Designing a minibinder against the Ruthgordonvirinae head-to-tail adaptor

Target, the head-to-tail adaptor from Ruthgordonvirinae: MTKGGRVTITPNDLAEFTGGQVDPDAPGVQRLIDGALDVIRTYCGWHVLGEIRETLTLNGSGLKDQELPTTHVVEVHEVVEDGELVPSTAYRWSADGALRKRVGVWLDEFRAVEVTLTHGFERQADVELVALQLASRIAANPLGLRNEAVGAMTFGHGGSGVMLLDDEYVRLDPFRAVV

Starting binder: MDFDKPTLKELREWLNENADKMSKEEMREAYDYFDKVFKAQGLDLDEMRQYRNIERFFYKRGFRR

Predicted structure:
């Protein structure tokens, strides 16, 4: 099995969470779950759930440490600085998202550092719980105010009728990769 | 470094030398100090890019739970 992103919350998960009030076979349940995950991703500033392999292009820090926009690194596969491969012996990385150069600093320039990594949580109970809580609140909206054409605006990123609760924000804060 | 009139280059060098020796509380205190100083100076576009990387560094080391 290859490592990579997968659906981490299923319609059956939501059905179990809601005590059967959500029919896992009903049309649109996965889209409702995906909407809840998108709210979390927007708040955290990265995808959080799912092991995803990707290449990030970053402004070089000018420091011995380059902060990555993630809080959970599984593996760093390759680093390119200013178009040149950086040997794996020339840097170290931390699971919580820092890339440290052994000698010198990362080039202080726009888009100077490209990092190919696998990152994201395969499982994370707190994030999964918040996703299920939010999805269940959305599912309980009898007016269907949340839909995809309106949902991008309303679900919002600036105008949502469905919001995370204060304690949910607190629970997500350790997983934020934004300033 | 002249702590009253630092440059961003000087702050980066200071962080590279000292950050590993600092507690989380010291990191937060340093951020509070330097943020005030650099906001008062004003920053051009390139300086804003550099400063955002420094803010991210401070956040991860001093403010993330």
């Amino acid at each position: 099995m290859t490592k990579g992103g997968r659906v981490t919350i299923t319609p059956n998960d939501l059905a179990e969470f809601t005590g059967g009030q959500v029919d896992p076979d009903a049309p649109g349940v996965q889209r409702l779950i995906d909407g809840a995950l998108d709210v979390i991703r927007t708040y955290c500033g990265w995808h959080v759930l799912g092991e995803i392999r990707e290449t990030l292009t970053l402004n070089g820090s000018g420091l011995k440490d380059q902060e990555l926009p993630t809080t959970h690194v599984v593996e760093v596969h390759e680093v390119v600085e200013d178009g040149e491969l950086v040997p794996s012996t020339a840097y170290r990385w931390s699971a919580d998202g820092a890339l440290r150069k052994r000698v010198g600093v990362w080039l202080d320039e726009f888009r100077a550092v490209e990092v190919t990594l696998t990152h994201g949580f395969e499982r994370q109970a707190d994030v999964e719980l918040v996703a299920l809580q939010l999805a269940s609140r959305i599912a309980a909206n009898p007016l269907g105010l949340r839909n995809e054409a309106v949902g991008a605006m309303t679900f919002g990123h600036g105008g949502s009728g469905v919001m995370l609760l204060d304690d949910e924000y607190v629970r997500l804060d350790p997983f934020r990769a934004v300033v | 470094m002249d702590f009253d009139k630092p440059t961003l280059k000087e702050l980066r060098e200071w962080l590279n030398e000292n950050a590993d020796k600092m507690s989380k509380e010291e990191m937060r205190e340093a951020y509070d100090y330097f943020d005030k100083v650099f906001k008062a100076q004003g920053l051009d576009l390139d300086e804003m890019r550099q400063y955002r990387n420094i803010e991210r560094f401070f956040y991860k080391r001093g403010f993330r739970r």

Nothing here was measured; all structures and effects on binding are computational predictions.

Trial 1. After N53→L, the binder was predicted to bind more loosely than the starting design, which remained the working design. N53, in the binder's third helix, had hydrogen-bonded to the target's G60 backbone and rested against S61. The variant could not be placed reliably. Leucine is similar in size but cannot make that bond, which may explain the loss.

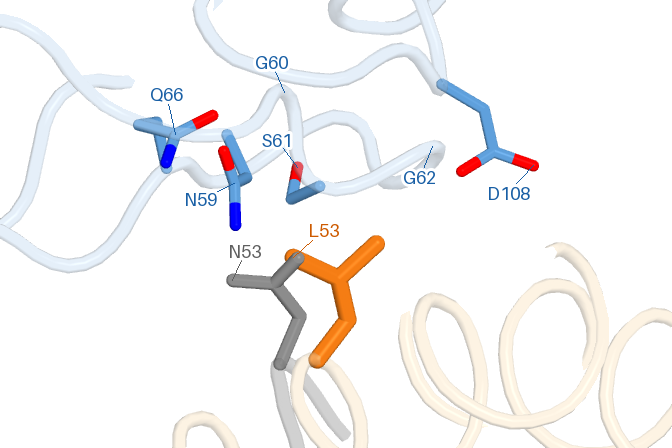
N53→L overlaid on the earlier pose near target G60 and S61, with the old side chain gray, the new one orange and target residues blue. In every panel, a dashed line is a polar contact in that particular model; the text goes by what most predictions agree on, which may be fewer bonds.

Trial 2. Predicted affinity after R12→H + R49→L stood below that of the working design. Both arginines, from the first and third helices, had formed salt bridges with target D108. R12 also lay against the target's G62 and L63, and R49 against N59, E109 and F110. No dependable complex emerged. Leucine and the mostly neutral histidine would leave D108 poorly paired, though their effects could not be separated.

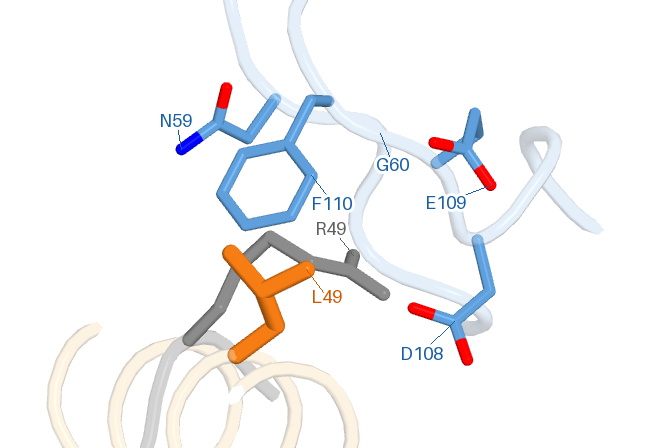
R49→L overlaid on the earlier pose near target N59, D108, E109 and F110.

Trial 3. Set against the working design, the N16→D variant was predicted to bind more weakly. N16, in the first helix, had packed against target L63 and hydrogen-bonded with the K64 backbone. The variant's position was uncertain. Aspartate keeps asparagine's shape but adds a charge and cannot donate a side-chain hydrogen bond, so the neutral amide probably mattered.

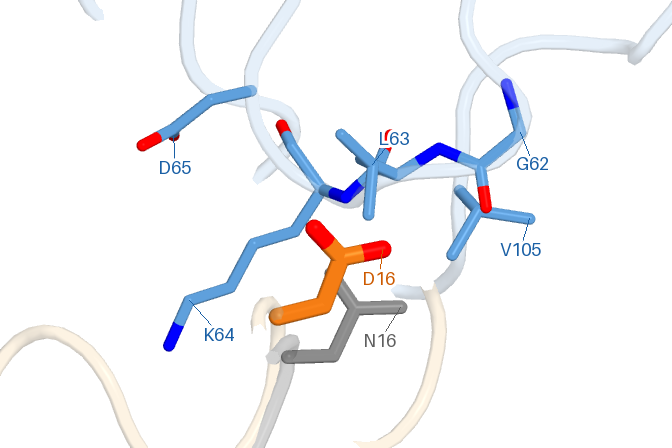
N16→D overlaid on the earlier pose near target L63, K64 and D65.

Trial 4. After R56→I + R64→S, the binder was expected to bind about as before, and the pair was not kept. In the third helix, I56 retained arginine's contact with target E67 and added the hydrophobic V178 and V179. S64 gave up packing on target T71 and a salt bridge to D96. Other contacts shifted, including loss of the bridge from binder D20 to target K64. Gains and losses may have cancelled.

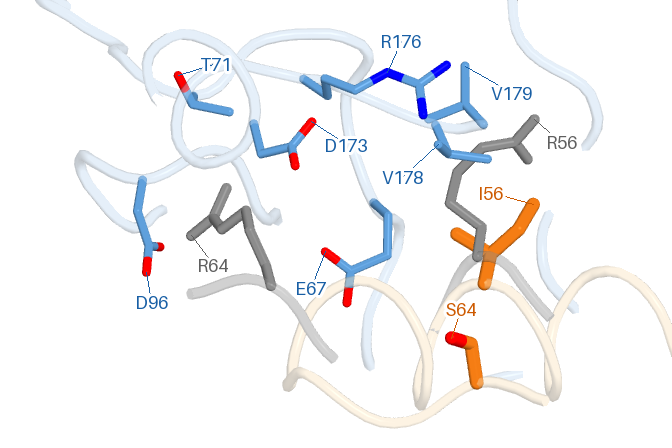
R56→I + R64→S with target E67, T71, D96, V178 and V179.

Trial 5. Predicted affinity after R12→L fell below that of the working design, and the model found no convincing arrangement. Leucine might replace arginine's packing against target G62 and L63, but not its salt bridge to D108. With R49 intact this time, the result suggested that binder position 12 needed its positive charge.

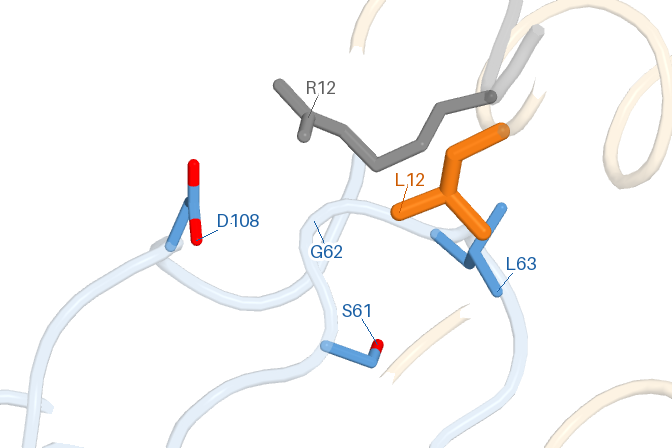
R12→L overlaid on the earlier pose near target G62, L63 and D108.

Trial 6. The N53→R variant was expected to bind more weakly than the working design, and its placement was unreliable. Arginine can donate hydrogen bonds, but it is charged and much longer than asparagine. Together with the leucine result, this suggested that the target's G60 and S61 suited a short, polar neighbor.

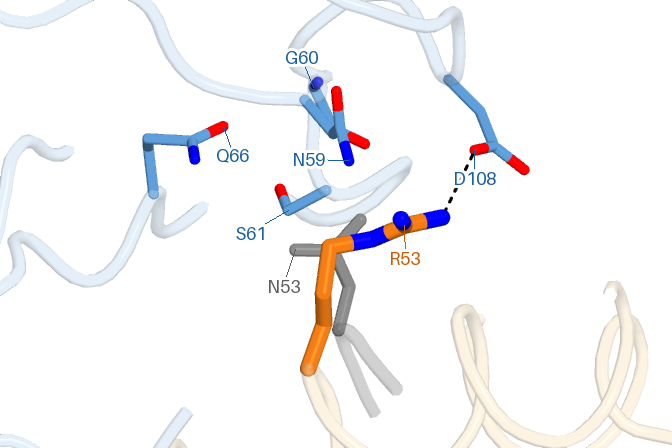
N53→R near target N59, G60 and S61.

Trial 7. After N16→E + K60→G, the binder was predicted to bind more loosely. K60, in the third helix, had formed a salt bridge with target E67 and hydrogen bonds to the backbones of L68, T70 and G97. Glycine offers none of these and tends to destabilize helices, while glutamate replaced the amide beside target K64. Either change could explain why no clear binding mode appeared.

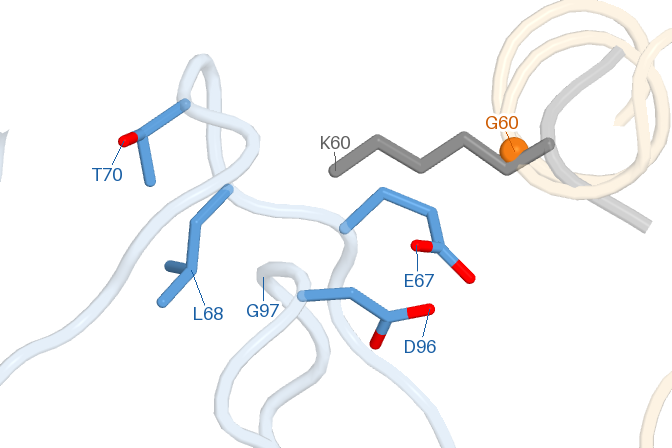
K60→G overlaid on the earlier pose near target E67, L68, T70 and G97.

Trial 8. Computed affinity after N16→Q + R61→Q stood below that of the working design, with no trustworthy complex. Glutamine preserved the amide at binder position 16 but lengthened it, perhaps misaligning it with the target's K64 backbone. In the third helix, replacing R61 removed the charge paired with target D65, along with a possible repulsion from R100. Neither mutation could be blamed individually.

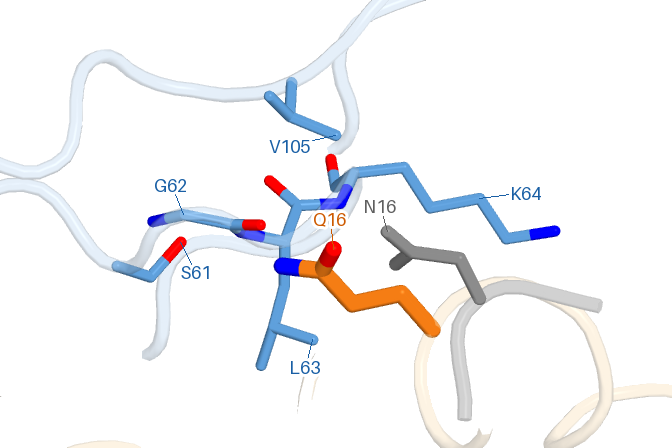
N16→Q overlaid on the earlier pose near target L63 and K64.

Trial 9. The R56→Q variant was predicted to bind far more tightly and became the working design. Like arginine, glutamine packed against target E67, and binder N53 gained a hydrogen bond to the target's N59 backbone. These modest changes did not explain so large a gain. A shorter, neutral side chain may have let the helix seat better, which the isoleucine of trial 4 neither confirmed nor excluded, since R64 changed with it.

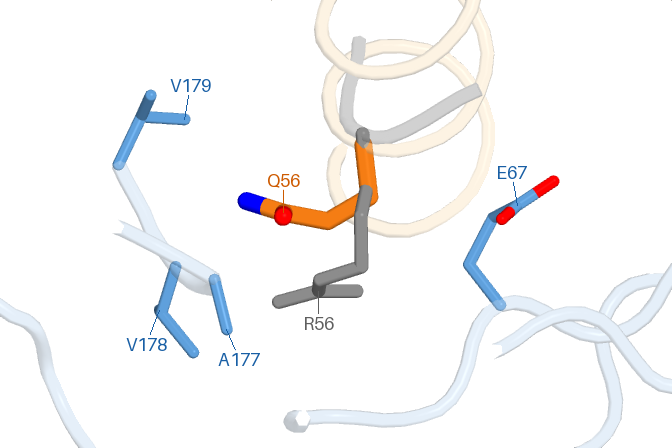
R56→Q with target E67, A177, V178 and V179.

Trial 10. After F57→R, the binder was expected to bind far more loosely. F57, in the third helix, had rested on target L63 and D65. Although arginine could in principle pair with D65, the variant had no well-defined position on the target. Covering L63 with a hydrophobic ring was probably worth more than another charge.

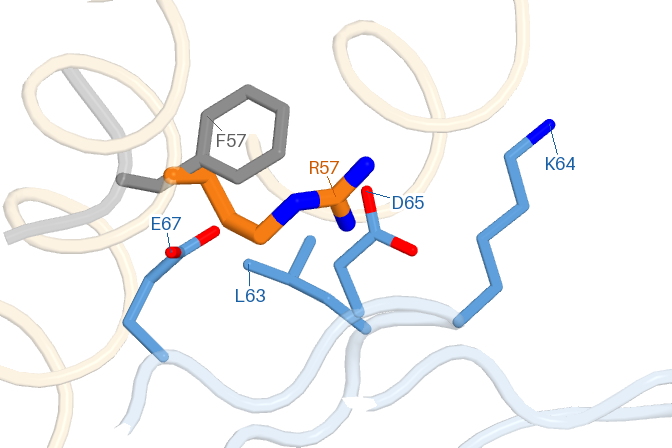
F57→R overlaid on the earlier pose near target L63, D65 and E67.

Trial 11. Predicted affinity after R12→K stood above that of the working design, and the mutation was kept. Lysine preserved the packing on target G62 and L63 and the salt bridge to D108. Binder R49 and R64 gained hydrogen bonds to the backbones of target D108 and P174, respectively. Unlike leucine or histidine, lysine is reliably positive, and its slimmer tip may have left R49 more room.

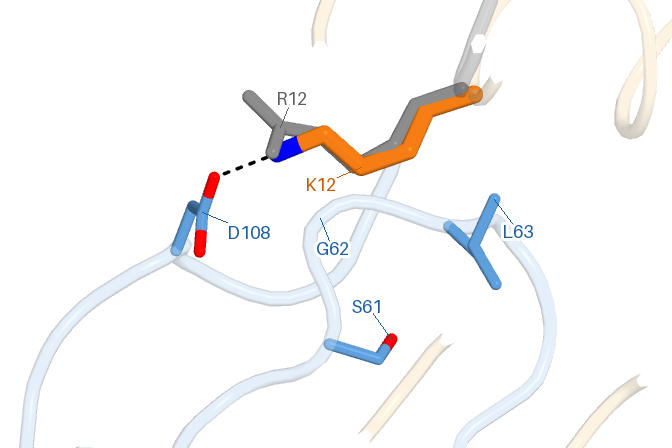
R12→K with target G62, L63 and D108.

Trial 12. The K5→N variant was expected to bind about as well as the working design and was not adopted. Neither residue, in a loop near the binder's N-terminus, made a lasting contact with the target, consistent with the lack of effect.

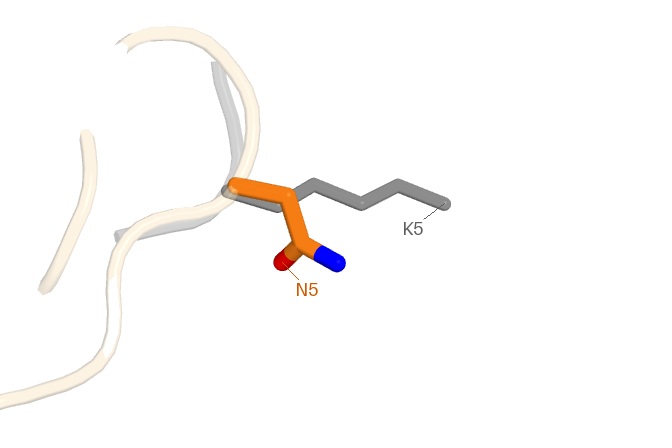
K5→N, with no target residue close enough to draw.

Trial 13. After K12→N + D20→Y, the binder was predicted to bind far more loosely, and no credible complex was found. K12 had paired with target D108. D20, further along the first helix, had formed salt bridges with target K64 and R100, despite lying near the like-charged D65. Losing charge pairs at both sites was a plausible cause, but each mutation's share was unknown.

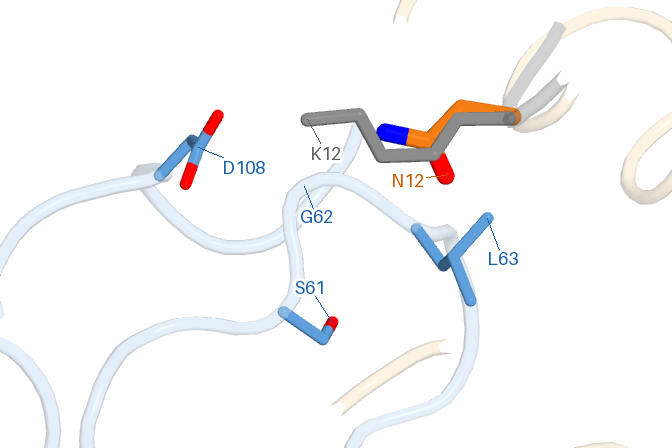
K12→N near target G62, L63 and D108.

Trial 14. Predicted affinity after Y59→D stood far below that of the working design. Y59, in the third helix, had hydrogen-bonded to the target's R176 backbone and packed against R176 and V179. Aspartate touched only V178. Although binder K12 and Q56 gained contacts, N16 lost a backbone hydrogen bond to target K64, and D20 lost its salt bridge there. Tyrosine's long ring may have braced the whole binder against the target's C-terminal tail.

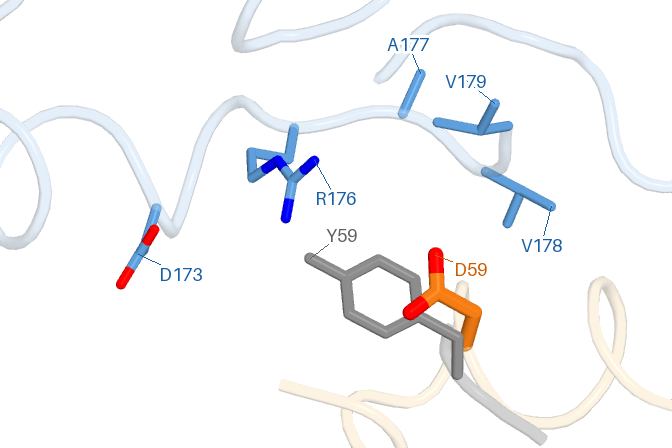
Y59→D with target R176, V178 and V179.

Trial 15. The N16→W + K60→H variant was predicted to bind far more weakly than the working design, and its orientation was unresolved. Tryptophan is much bulkier than the asparagine that fitted beside target L63 and K64. Histidine probably lacked lysine's reach and charge for the backbones of target L68, T70 and G97. Either could have been responsible.

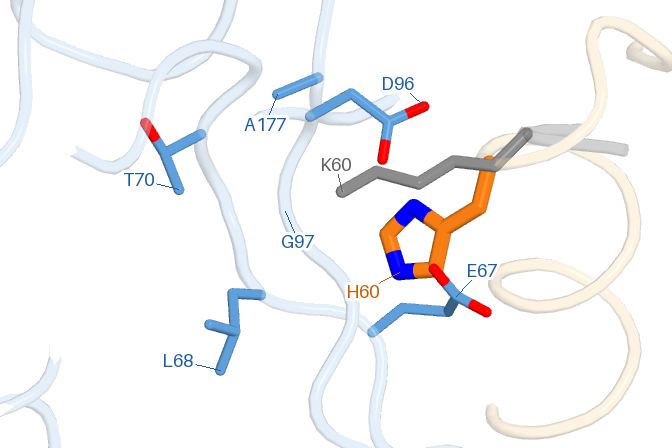
K60→H overlaid on the earlier pose near target E67, L68, T70 and G97.

Trial 16. After D46→E + Y59→H, the binder was expected to bind far more loosely, with no reliable placement. D46, in the third helix, had only grazed target F110, whereas Y59 had engaged R176 and V179. Histidine is aromatic but shorter than tyrosine and lacks its hydroxyl. Trial 14 made position 59 the likelier cause, though glutamate may have contributed.

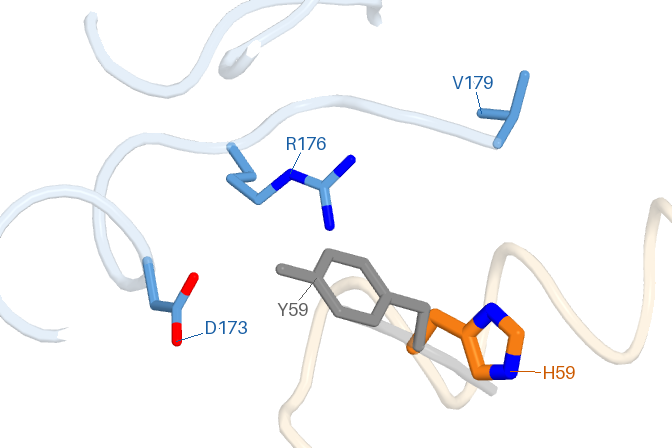
Y59→H near target D173, R176 and V179.

Trial 17. Computed affinity after Q41→R + M48→K stood above that of the working design, and both mutations were kept. Neither binder position 41, in a loop, nor 48, in the third helix, touched the target steadily before or after. Binder R64 even lost its hydrogen bond to target P174, so contacts did not explain the gain. The added positive charge might have complemented the target's acidic residues from a distance.

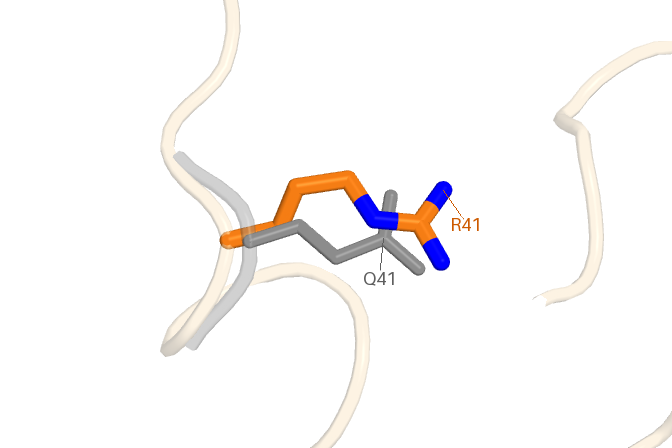
Q41→R, with no target residue close enough to draw.

Trial 18. The K60→R + R64→L variant was predicted to bind more tightly and became the working design. R60 kept lysine's packing on target E67 and its hydrogen bonds to the L68 and T70 backbones, while exchanging G97 for D96. L64 gave up target T71 and D96 to pack on the nonpolar ring of P174. Meanwhile, binder R65 formed a salt bridge with target E67 and packed on D96, and Q56 hydrogen-bonded to the A177 backbone. The neighboring arginines may have taken over R64's polar role, but neither mutation was tested alone.

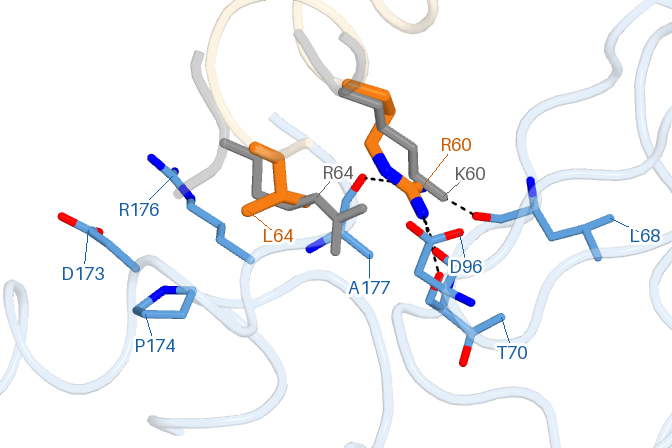
K60→R + R64→L with target L68, T70, D96 and P174.

The best design carried R12→K + Q41→R + M48→K + R56→Q + K60→R + R64→L. It had a confidently modelled interface and was predicted to bind far more tightly than the starting binder.

Final binder: MDFDKPTLKELKEWLNENADKMSKEEMREAYDYFDKVFKARGLDLDEKRQYRNIEQFFYRRGFLR

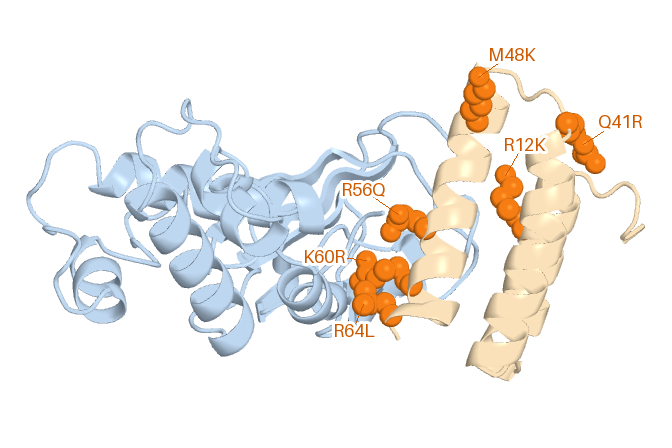
The final complex, with the target pale blue, the binder pale orange and side chains that differ from the start as orange spheres.

For this target, the predictions favored a binder that met exposed loop backbone with well-fitted polar side chains and paired the nearby charges. On the binder's first helix, that meant a positive residue at 12, preferably lysine, for target D108, and asparagine at 16 for the K64 backbone. D20 paired with target K64 and R100, although it was never changed alone.

On the third helix, the predictions favored asparagine at 53 for the target's N59 and G60 backbones, glutamine at 56 beside the C-terminal tail, phenylalanine at 57 over L63, and tyrosine at 59 against R176 and V179. Evidence from paired mutations also supported a long, positive side chain at binder position 60, and arginines at 49 and 61 facing target D108 and D65. Binder position 64 was more tolerant, with leucine favored in combination with R60.

The changes to avoid, according to these predictions, were removing the charge at binder position 12, altering the size or chemistry of the asparagines at 16 and 53, and replacing the aromatic rings at 57 and 59 with charged residues. An opposite charge nearby on the target was not enough to make such a replacement favorable.